Scientist: The target is the acyl-CoA thioester hydrolase YbgC from Gammaproteobacteria, possibly just one domain of it.

Target sequence: MRFHKLGNIQMEKKSHHKWPIRVYYEDTDAGGVVYHARYVAFFERARTELLREKGFSQIALLEQDVAFAVRKMNLEFHRPAVLDDSLIVETVINKVNHASIQFHQSLYNSQNGLLLSEANVVVASVSKQNMKAIRLPGFIKVGFSCE

The starting binder is a 92-residue minibinder: GKEQKEQYKKERDQLVEYVDDLVNAVINLLRNSKNKSEEIKKVRDQFFVLDDQFFDVFEKAEKNDSEELLEKMIKIYYQMIDKYYQLKKLAQ

Computed backbone of the complex, before any changes:
């Protein structure tokens, strides 16, 4: 190859975003536990709020013709959440690629610390106009370097 | 020929992977840096201007198998490496 990989890159993973969730009656199914589809919504809300804290509200992204589409999601359900639970979603950005972001997310009961669910999520950047893959603009990548 | 086009595409795509890795190294370096001065922010901004330029060239290279575009991508990649080392020094 006419170029080489940069050696000795040290990678430290430090960014942990936490978002609180309260389980409401509407979130529970006939079995008295949180319906599985609600976990997907809880994880999505947490990713949205992480981006907002980095300065990227959904409206601001749409003004730049940027939207995020979930490309892949793998979920594990360890323990049920139930009515009136106080939960925390912890979100970690594992990698920022030029056209996608890889997240790991964990849902905890905030009172007893038990892990309830976790997800690995790949989000692609897409054009709002045509929904085709686009690159992440550099100013968004700068935002992930903050804090 | 066909073999040259396949080699071009392999090198182009490998270089993109290296740039993505470098970008992540910079993101992590800056997040963990105690230095928040305007000096480090200036070099950060220069790095991400190069990142945008690299992918501007890459998008053209996807449409046209050009040795000149690949050489330009390689040049920008090494400029980004230079900025990475400047950032690493400032973040100490």
């Amino acid at each position: 190859m006419r170029f080489h990989k940069l050696g000795n890159i040290q990678m430290e993973k430090k960014s942990h975003h936490k978002w609180p969730i309260r389980v409401y009656y509407e979130d529970t199914d006939a079995g008295g536990v949180v319906y599985h589809a609600r976990y997907v919504a809880f994880f999505e809300r947490a990713r949205t709020e992480l981006l907002r804290e980095k300065g990227f509200s959904q409206i601001a992204l749409l003004e730049q013709d940027v939207a995020f589409a979930v490309r892949k999601m793998n979920l594990e359900f360890h323990r049920p959440a139930v009515l009136d639970d106080s939960l925390i979603v912890e979100t970690v950005i594992n990698k920022v690629n030029h056209a996608s972001i890889q997240f790991h997310q964990s849902l905890y009961n905030s009172q007893n610390g038990l892990l309830l669910s976790e997800a690995n999520v790949v989000v692609a950047s897409v054009s709002k106009q045509n929904m085709k893959a686009i690159r992440l603009p550099g100013f968004i990548k700068v935002g992930f370097s903050c804090e | 020929g066909k073999e040259q086009k396949e080699q071009y595409k392999k090198e182009r795509d490998q270089l993109v992977e290296y740039v993505d890795d470098l970008v992540n190294a910079v993101i992590n370096l800056l997040r963990n840096s105690k230095n928040k001065s305007e000096e480090i922010k200036k070099v950060r901004d220069q790095f991400f201007v190069l990142d945008d330029q690299f992918f501007d060239v890459f998008e053209k290279a996807e449409k046209n198998d050009s040795e000149e575009l690949l050489e330009k991508m390689i040049k920008i990649y090494y400029q980004m490496i230079d900025k990475y080392y400047q950032l690493k020094k400032l973040a100490q």

Where does it sit?

Colleague: Its three helices meet the target's N-terminal loop, the stretch from Lys95 to His98, and the C-terminal region from Arg135 onward. All structures and binding effects here come from computation, with no experiment behind them. Each design is compared with the best so far, the parent sequence, and only improvements carry forward. Edited residues are always the binder's.

Scientist: Should Val23 to Ser go into the affinity-maturation round?

Colleague: Optional; predicted binding seems unaffected. Val23, in helix 1, only grazes the target's Lys141, and serine makes no lasting contact, so there is probably little to lose.

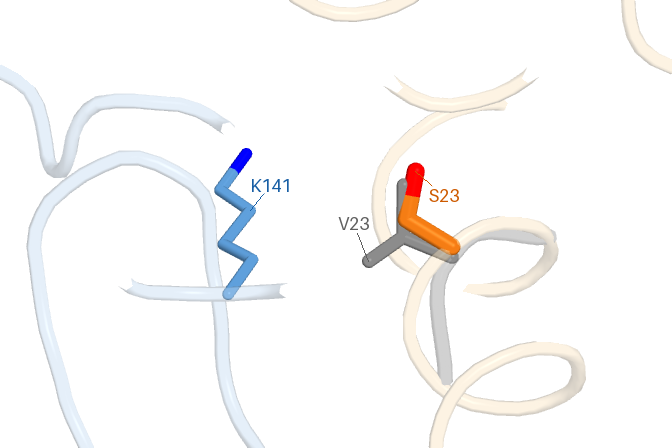
Val23 to Ser near Lys141, with the old side chain gray, the new one orange and target residues blue, as in every close-up. These views use one predicted model apiece and draw its polar contacts as dashes; some don't hold up in repeat predictions, and the text doesn't count them.

Scientist: Does Phe55 to Thr with Tyr77 to Gln improve binding, or is it a liability?

Colleague: It's a predicted liability. In helix 2, Phe55 lies against the target's His98 and Arg135, while threonine reaches only Arg135. In helix 3, Tyr77 hydrogen-bonds to the target backbone at His4 and Leu6, and glutamine keeps only the His4 bond. Either loss could be responsible.

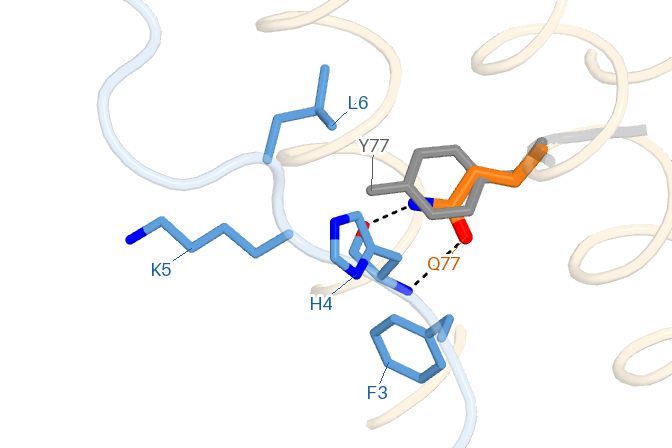
Tyr77 to Gln beside the target's Phe3, His4, Lys5 and Leu6.

Scientist: Would Val23 to Pro with Glu59 to Gln hurt how this binder sticks?

Colleague: Yes, it's predicted to hurt badly. Proline still only brushes the target's Lys141, but it may distort helix 1, which the tolerated serine is less likely to do. Uncharged glutamine also gives up helix 2's salt bridge from Glu59 to the target's Arg135. Their shares can't be separated.

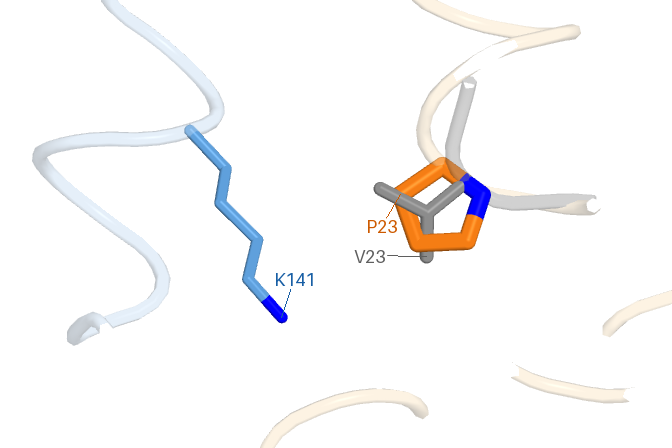
Val23 to Pro near the target's Lys141.

Scientist: Is Lys88 to His worth including in affinity maturation?

Colleague: It's optional, with binding modelled as about the same. Neither side chain, near the end of helix 3, holds on to the target.

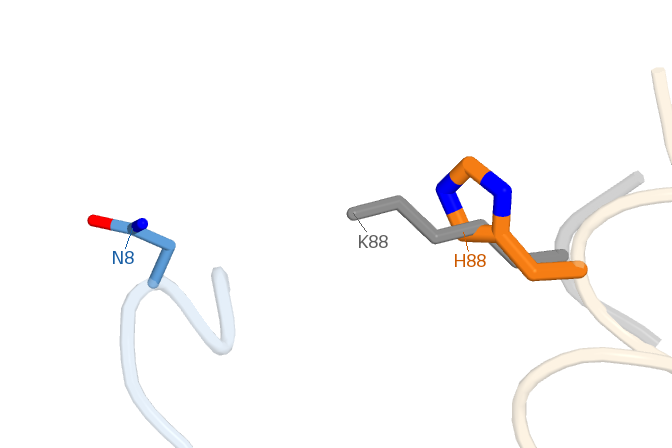
Lys88 to His near the target's Asn8.

Scientist: Is Asn28 to Asp with Leu30 to Gln a gain or a liability?

Colleague: A predicted gain, and both helix 1 edits enter the parent sequence. Asn28 skims the target's Met11 and Glu12, whereas aspartate rests against Glu12 and forms a salt bridge with Lys14. Glutamine touches the target's Ser145 as leucine did. The new charge pair is a plausible cause, though it isn't isolated.

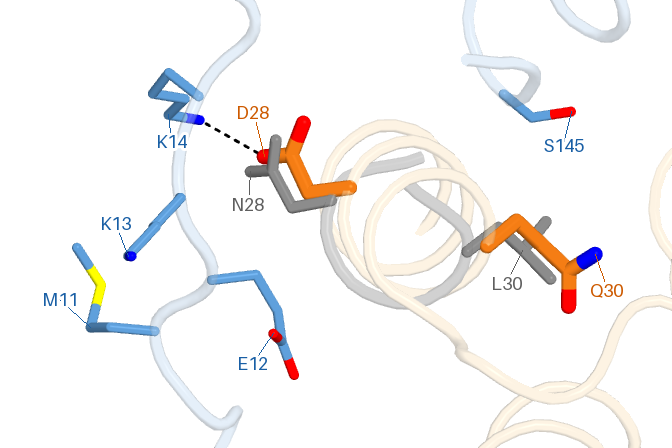
Asn28 to Asp and Leu30 to Gln, with the target's Met11 through Lys14 and Ser145.

Scientist: Would Asn24 to Thr weaken the binder's hold?

Colleague: No, it's predicted to help, actually, and it carries forward. Threonine keeps this helix 1 position's hydrogen bond to the target's Val96 backbone but loses asparagine's packing with Lys95 and Val96. Elsewhere, the binder's Asp28 settles against Lys14 and its Lys88 reaches Gln10. The contacts don't clearly explain the gain.

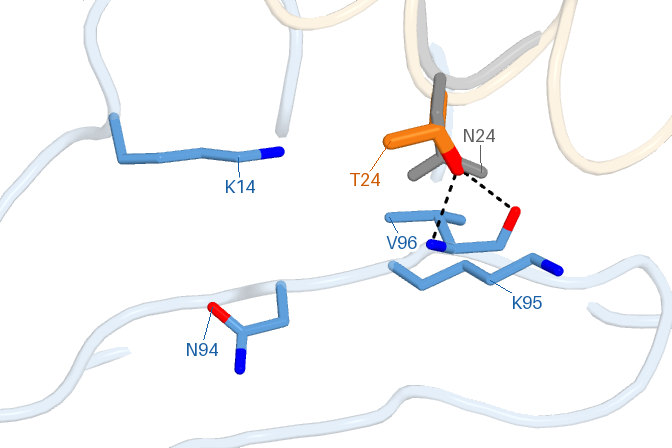
Asn24 to Thr beside the target's Lys14, Asn94, Lys95 and Val96.

Scientist: Should Tyr85 to Phe go into the maturation round?

Colleague: Optional; computed binding hardly moves. Either ring on helix 3 leans on the target's Leu6, so the hydroxyl appears dispensable.

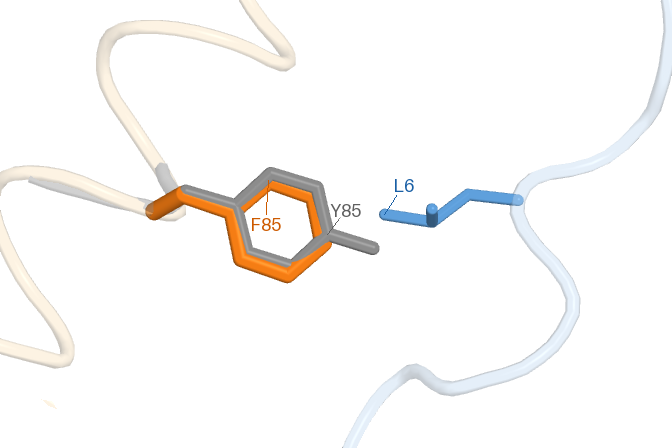
Tyr85 to Phe beside the target's Leu6.

Scientist: Does Phe55 to Met improve binding or impair it?

Colleague: Neither; it's predicted to be neutral. Methionine spans the target's His98 and Arg135 just as phenylalanine does, suggesting that a long nonpolar side chain can replace the ring.

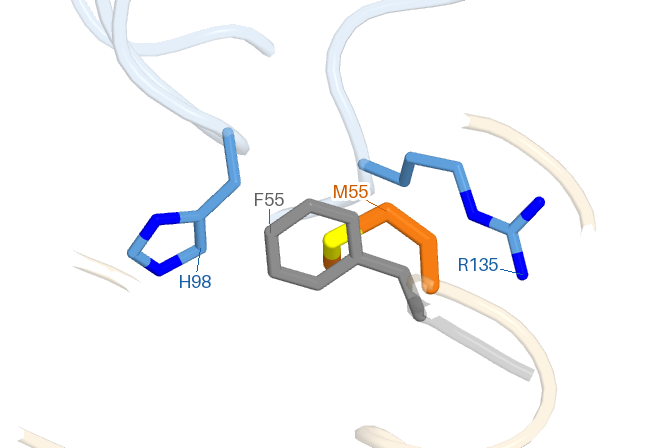
Phe55 to Met with the target's His98 and Arg135.

Scientist: Would Leu15 to Tyr with Tyr18 to Asp hurt?

Colleague: No, the prediction shows no real effect. Both are in helix 1. Aspartate gives up most of Tyr18's contact with the target's Phe3, His4 and Lys5. Tyr15 trades leucine's packing on Phe3 for a hydrogen bond to its backbone and contact with His4. One edit may offset the other.

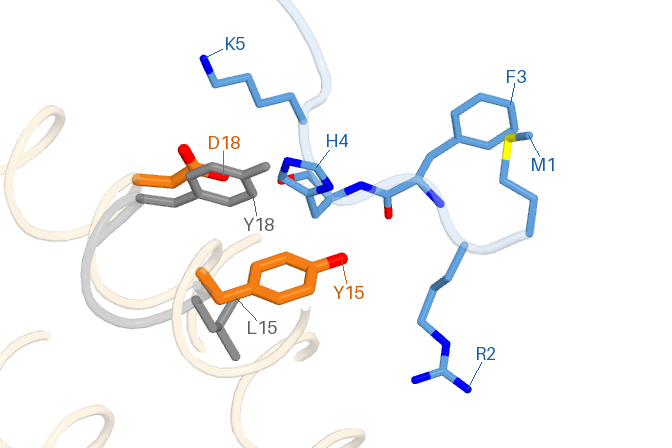
Leu15 to Tyr and Tyr18 to Asp along the target's Met1 through Lys5.

Scientist: Do Asn32 to Glu and Asp51 to Trp belong in affinity maturation?

Colleague: No; together they seem to undermine predicted binding severely. In the parent sequence, Asn32 in helix 1 hydrogen-bonds to the target's Lys13 backbone, and Asp51 in helix 2 pairs with Lys141. Tryptophan removes that charge and adds bulk, but the binder can't be placed reliably, so the new contacts and the cause are uncertain.

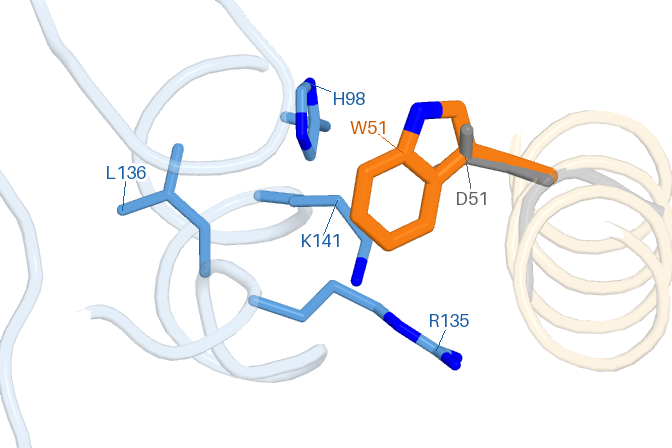
Asp51 to Trp with the target's His98, Arg135, Leu136 and Lys141.

Scientist: Is Leu22 to Ile with Leu70 to Tyr an improvement or a liability?

Colleague: Neither, by the prediction. Isoleucine in helix 1 meets the target's Leu6 more fully than leucine did. Tyrosine in helix 3 keeps the contact with Arg2 and adds Phe3. The binder's Glu11 loses its salt bridge to Arg2, which may cancel those additions.

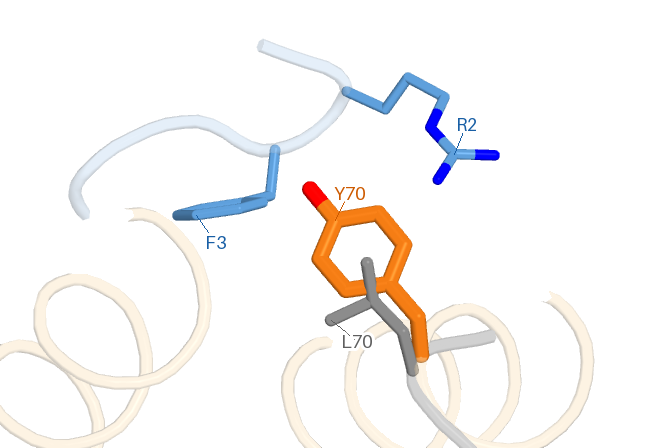
Leu70 to Tyr beside the target's Arg2 and Phe3.

Scientist: Would Tyr78 to Ser loosen the binder's grip?

Colleague: No, little change is expected. Tyr78, in helix 3, touches the target's Phe3 and hydrogen-bonds to the His4 backbone, and serine does neither. Those contacts are apparently expendable, perhaps because other binder residues hold the same loop.

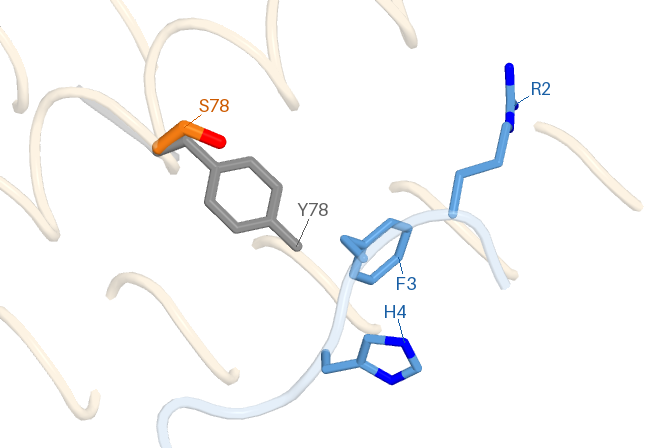
Tyr78 to Ser near the target's Arg2, Phe3 and His4.

Scientist: Should Asp56 to Trp with Glu59 to Tyr go forward for maturation?

Colleague: No; the pair is predicted to weaken binding. Both helix 2 acids form salt bridges with the target's Arg135, and neither aromatic replacement stays in contact. The binder's Asp52 also loses a backbone hydrogen bond to it. That arginine seems to prefer negatively charged partners.

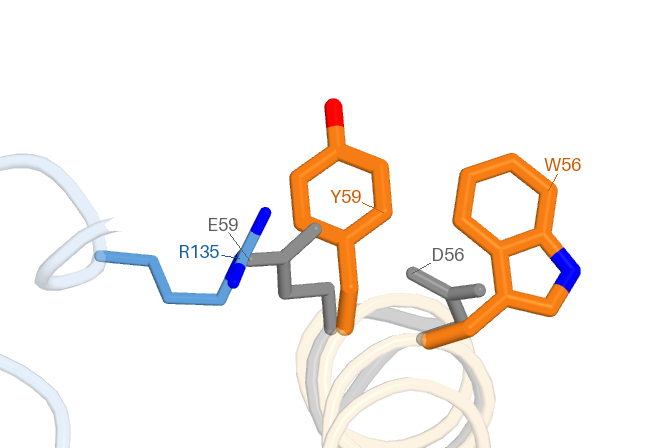
Asp56 to Trp and Glu59 to Tyr near the target's Arg135.

Scientist: Does Glu71 to Ser help or harm binding?

Colleague: Neither; it's modelled as neutral. This helix 3 position only just reaches the target's Arg2 with either residue, so there is no salt bridge to lose.

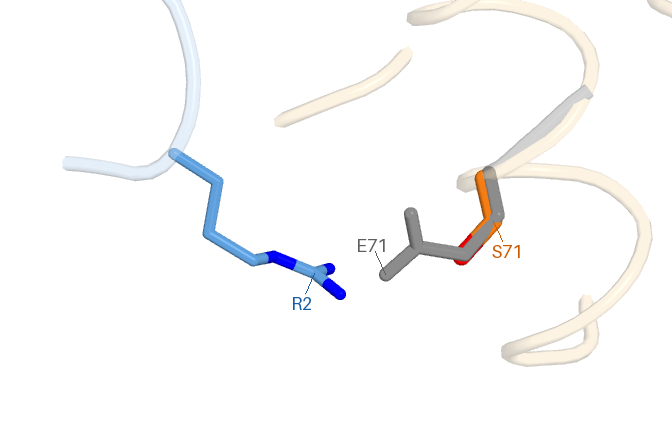
Glu71 to Ser near the target's Arg2.

Scientist: Would Glu11 to Arg with Val16 to Ala hurt how it sticks?

Colleague: No, predicted binding improves, and both helix 1 edits join the parent sequence. Arginine gives up glutamate's salt bridge with the target's Arg2, keeps the Phe3 contact and hydrogen-bonds to the Met1 backbone. Alanine drops a marginal contact with His98. The binder's Ile74 now meets Met1, while its Glu67 and Leu70 release Arg2. The target's tip may sit better this way, but neither edit can be credited alone.

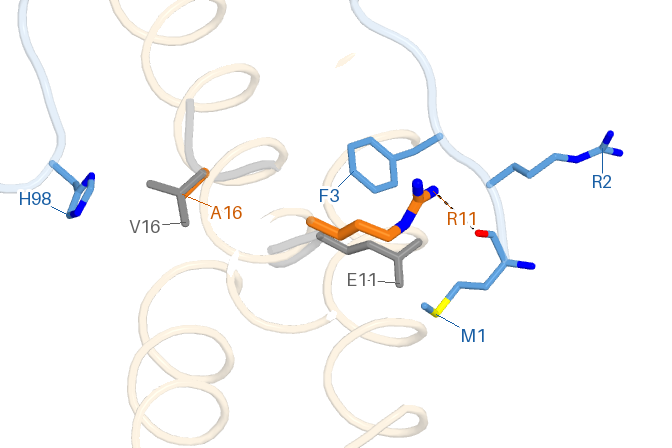
Glu11 to Arg and Val16 to Ala, with the target's Met1, Arg2, Phe3 and His98.

Scientist: Is Asp51 to Ile a candidate for affinity maturation?

Colleague: No; it seems to cut predicted binding sharply. Isoleucine still touches the target's Lys141 but cannot form the salt bridge, and the binder's Asp52 loses its backbone hydrogen bond to Arg135. This single edit points to Asp51 as an anchor, probably through its charge.

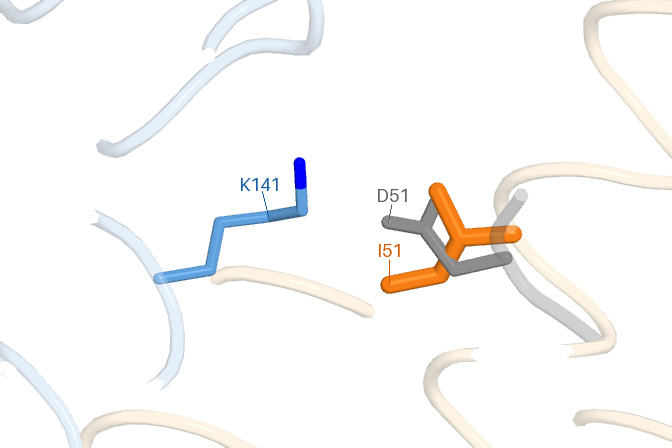
Asp51 to Ile beside the target's Lys141.

Scientist: Does Asp51 to Tyr with Phe55 to Gln improve binding, or is it a liability?

Colleague: It's a major predicted liability, and no trustworthy bound arrangement emerges. The edits replace the acid paired with the target's Lys141 and the ring lying against His98 and Arg135. Losing Asp51 could be enough, given the isoleucine result, but glutamine may contribute.

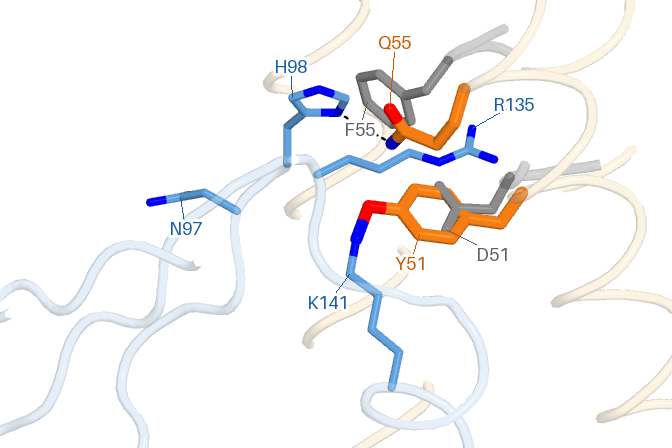
Asp51 to Tyr and Phe55 to Gln, with the target's Asn97, His98, Arg135 and Lys141.

Scientist: Would Tyr18 to Arg with Phe48 to Asn hurt?

Colleague: Yes, it's predicted to hurt a great deal. Arginine keeps the target's Phe3 but lets go of His4 and Lys5, and the binder's Arg11 loses its contacts. In helix 2, Phe48 covers the target's Lys141 and Val142, whereas asparagine only skims Val142. An earlier design tolerated losing Tyr18, which casts suspicion on Phe48 to Asn, though that design also had Tyr15, and arginine may suit this basic loop poorly.

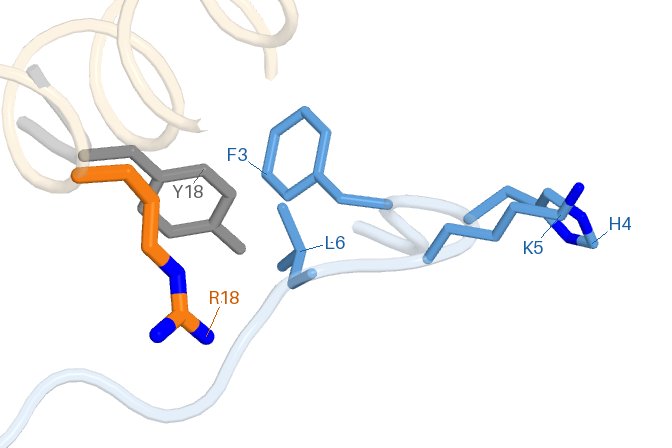
Tyr18 to Arg beside the target's Phe3, His4, Lys5 and Leu6.

Scientist: Which design is best overall?

Colleague: The one combining Glu11 to Arg, Val16 to Ala, Asn24 to Thr, Asn28 to Asp and Leu30 to Gln. Its interface is modelled with confidence, and its predicted binding is far better than the starting binder's.

Final sequence: GKEQKEQYKKRRDQLAEYVDDLVTAVIDLQRNSKNKSEEIKKVRDQFFVLDDQFFDVFEKAEKNDSEELLEKMIKIYYQMIDKYYQLKKLAQ

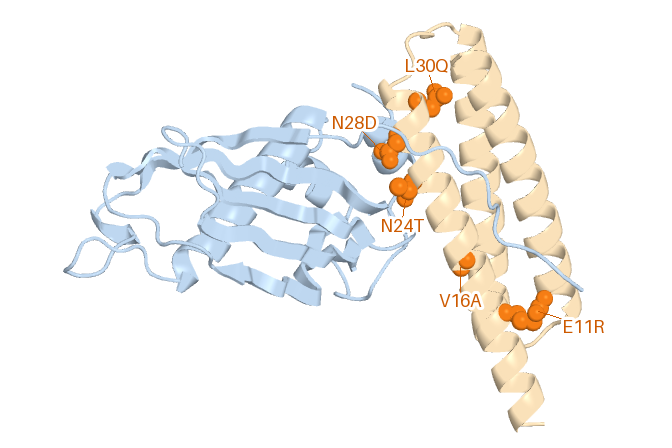
The whole final complex, with the target pale blue, the binder pale orange and side chains that differ from the start as orange spheres.

Scientist: So what does this target want from a binder?

Colleague: The predictions favor acids facing its basic residues: most clearly the binder's Asp51 against Lys141, then Asp56 and Glu59 around Arg135, and probably Asp28 against Lys14. They favor large nonpolar side chains nearby, with phenylalanine or methionine at binder position 55 and probably phenylalanine at 48. Threonine is preferred to asparagine at 24, bonding to the target's Val96 backbone.

Along the target's N-terminal loop, the favored binder hydrogen-bonds to the backbone through Arg11, introduced together with Ala16, and Tyr77. Binder positions 71, 78, 85 and 88 tolerate the edits tried. The predictions argue against replacing the helix 2 acids with nonpolar or aromatic residues and, less certainly, against small polar residues at 48 or 55 and proline within helix 1.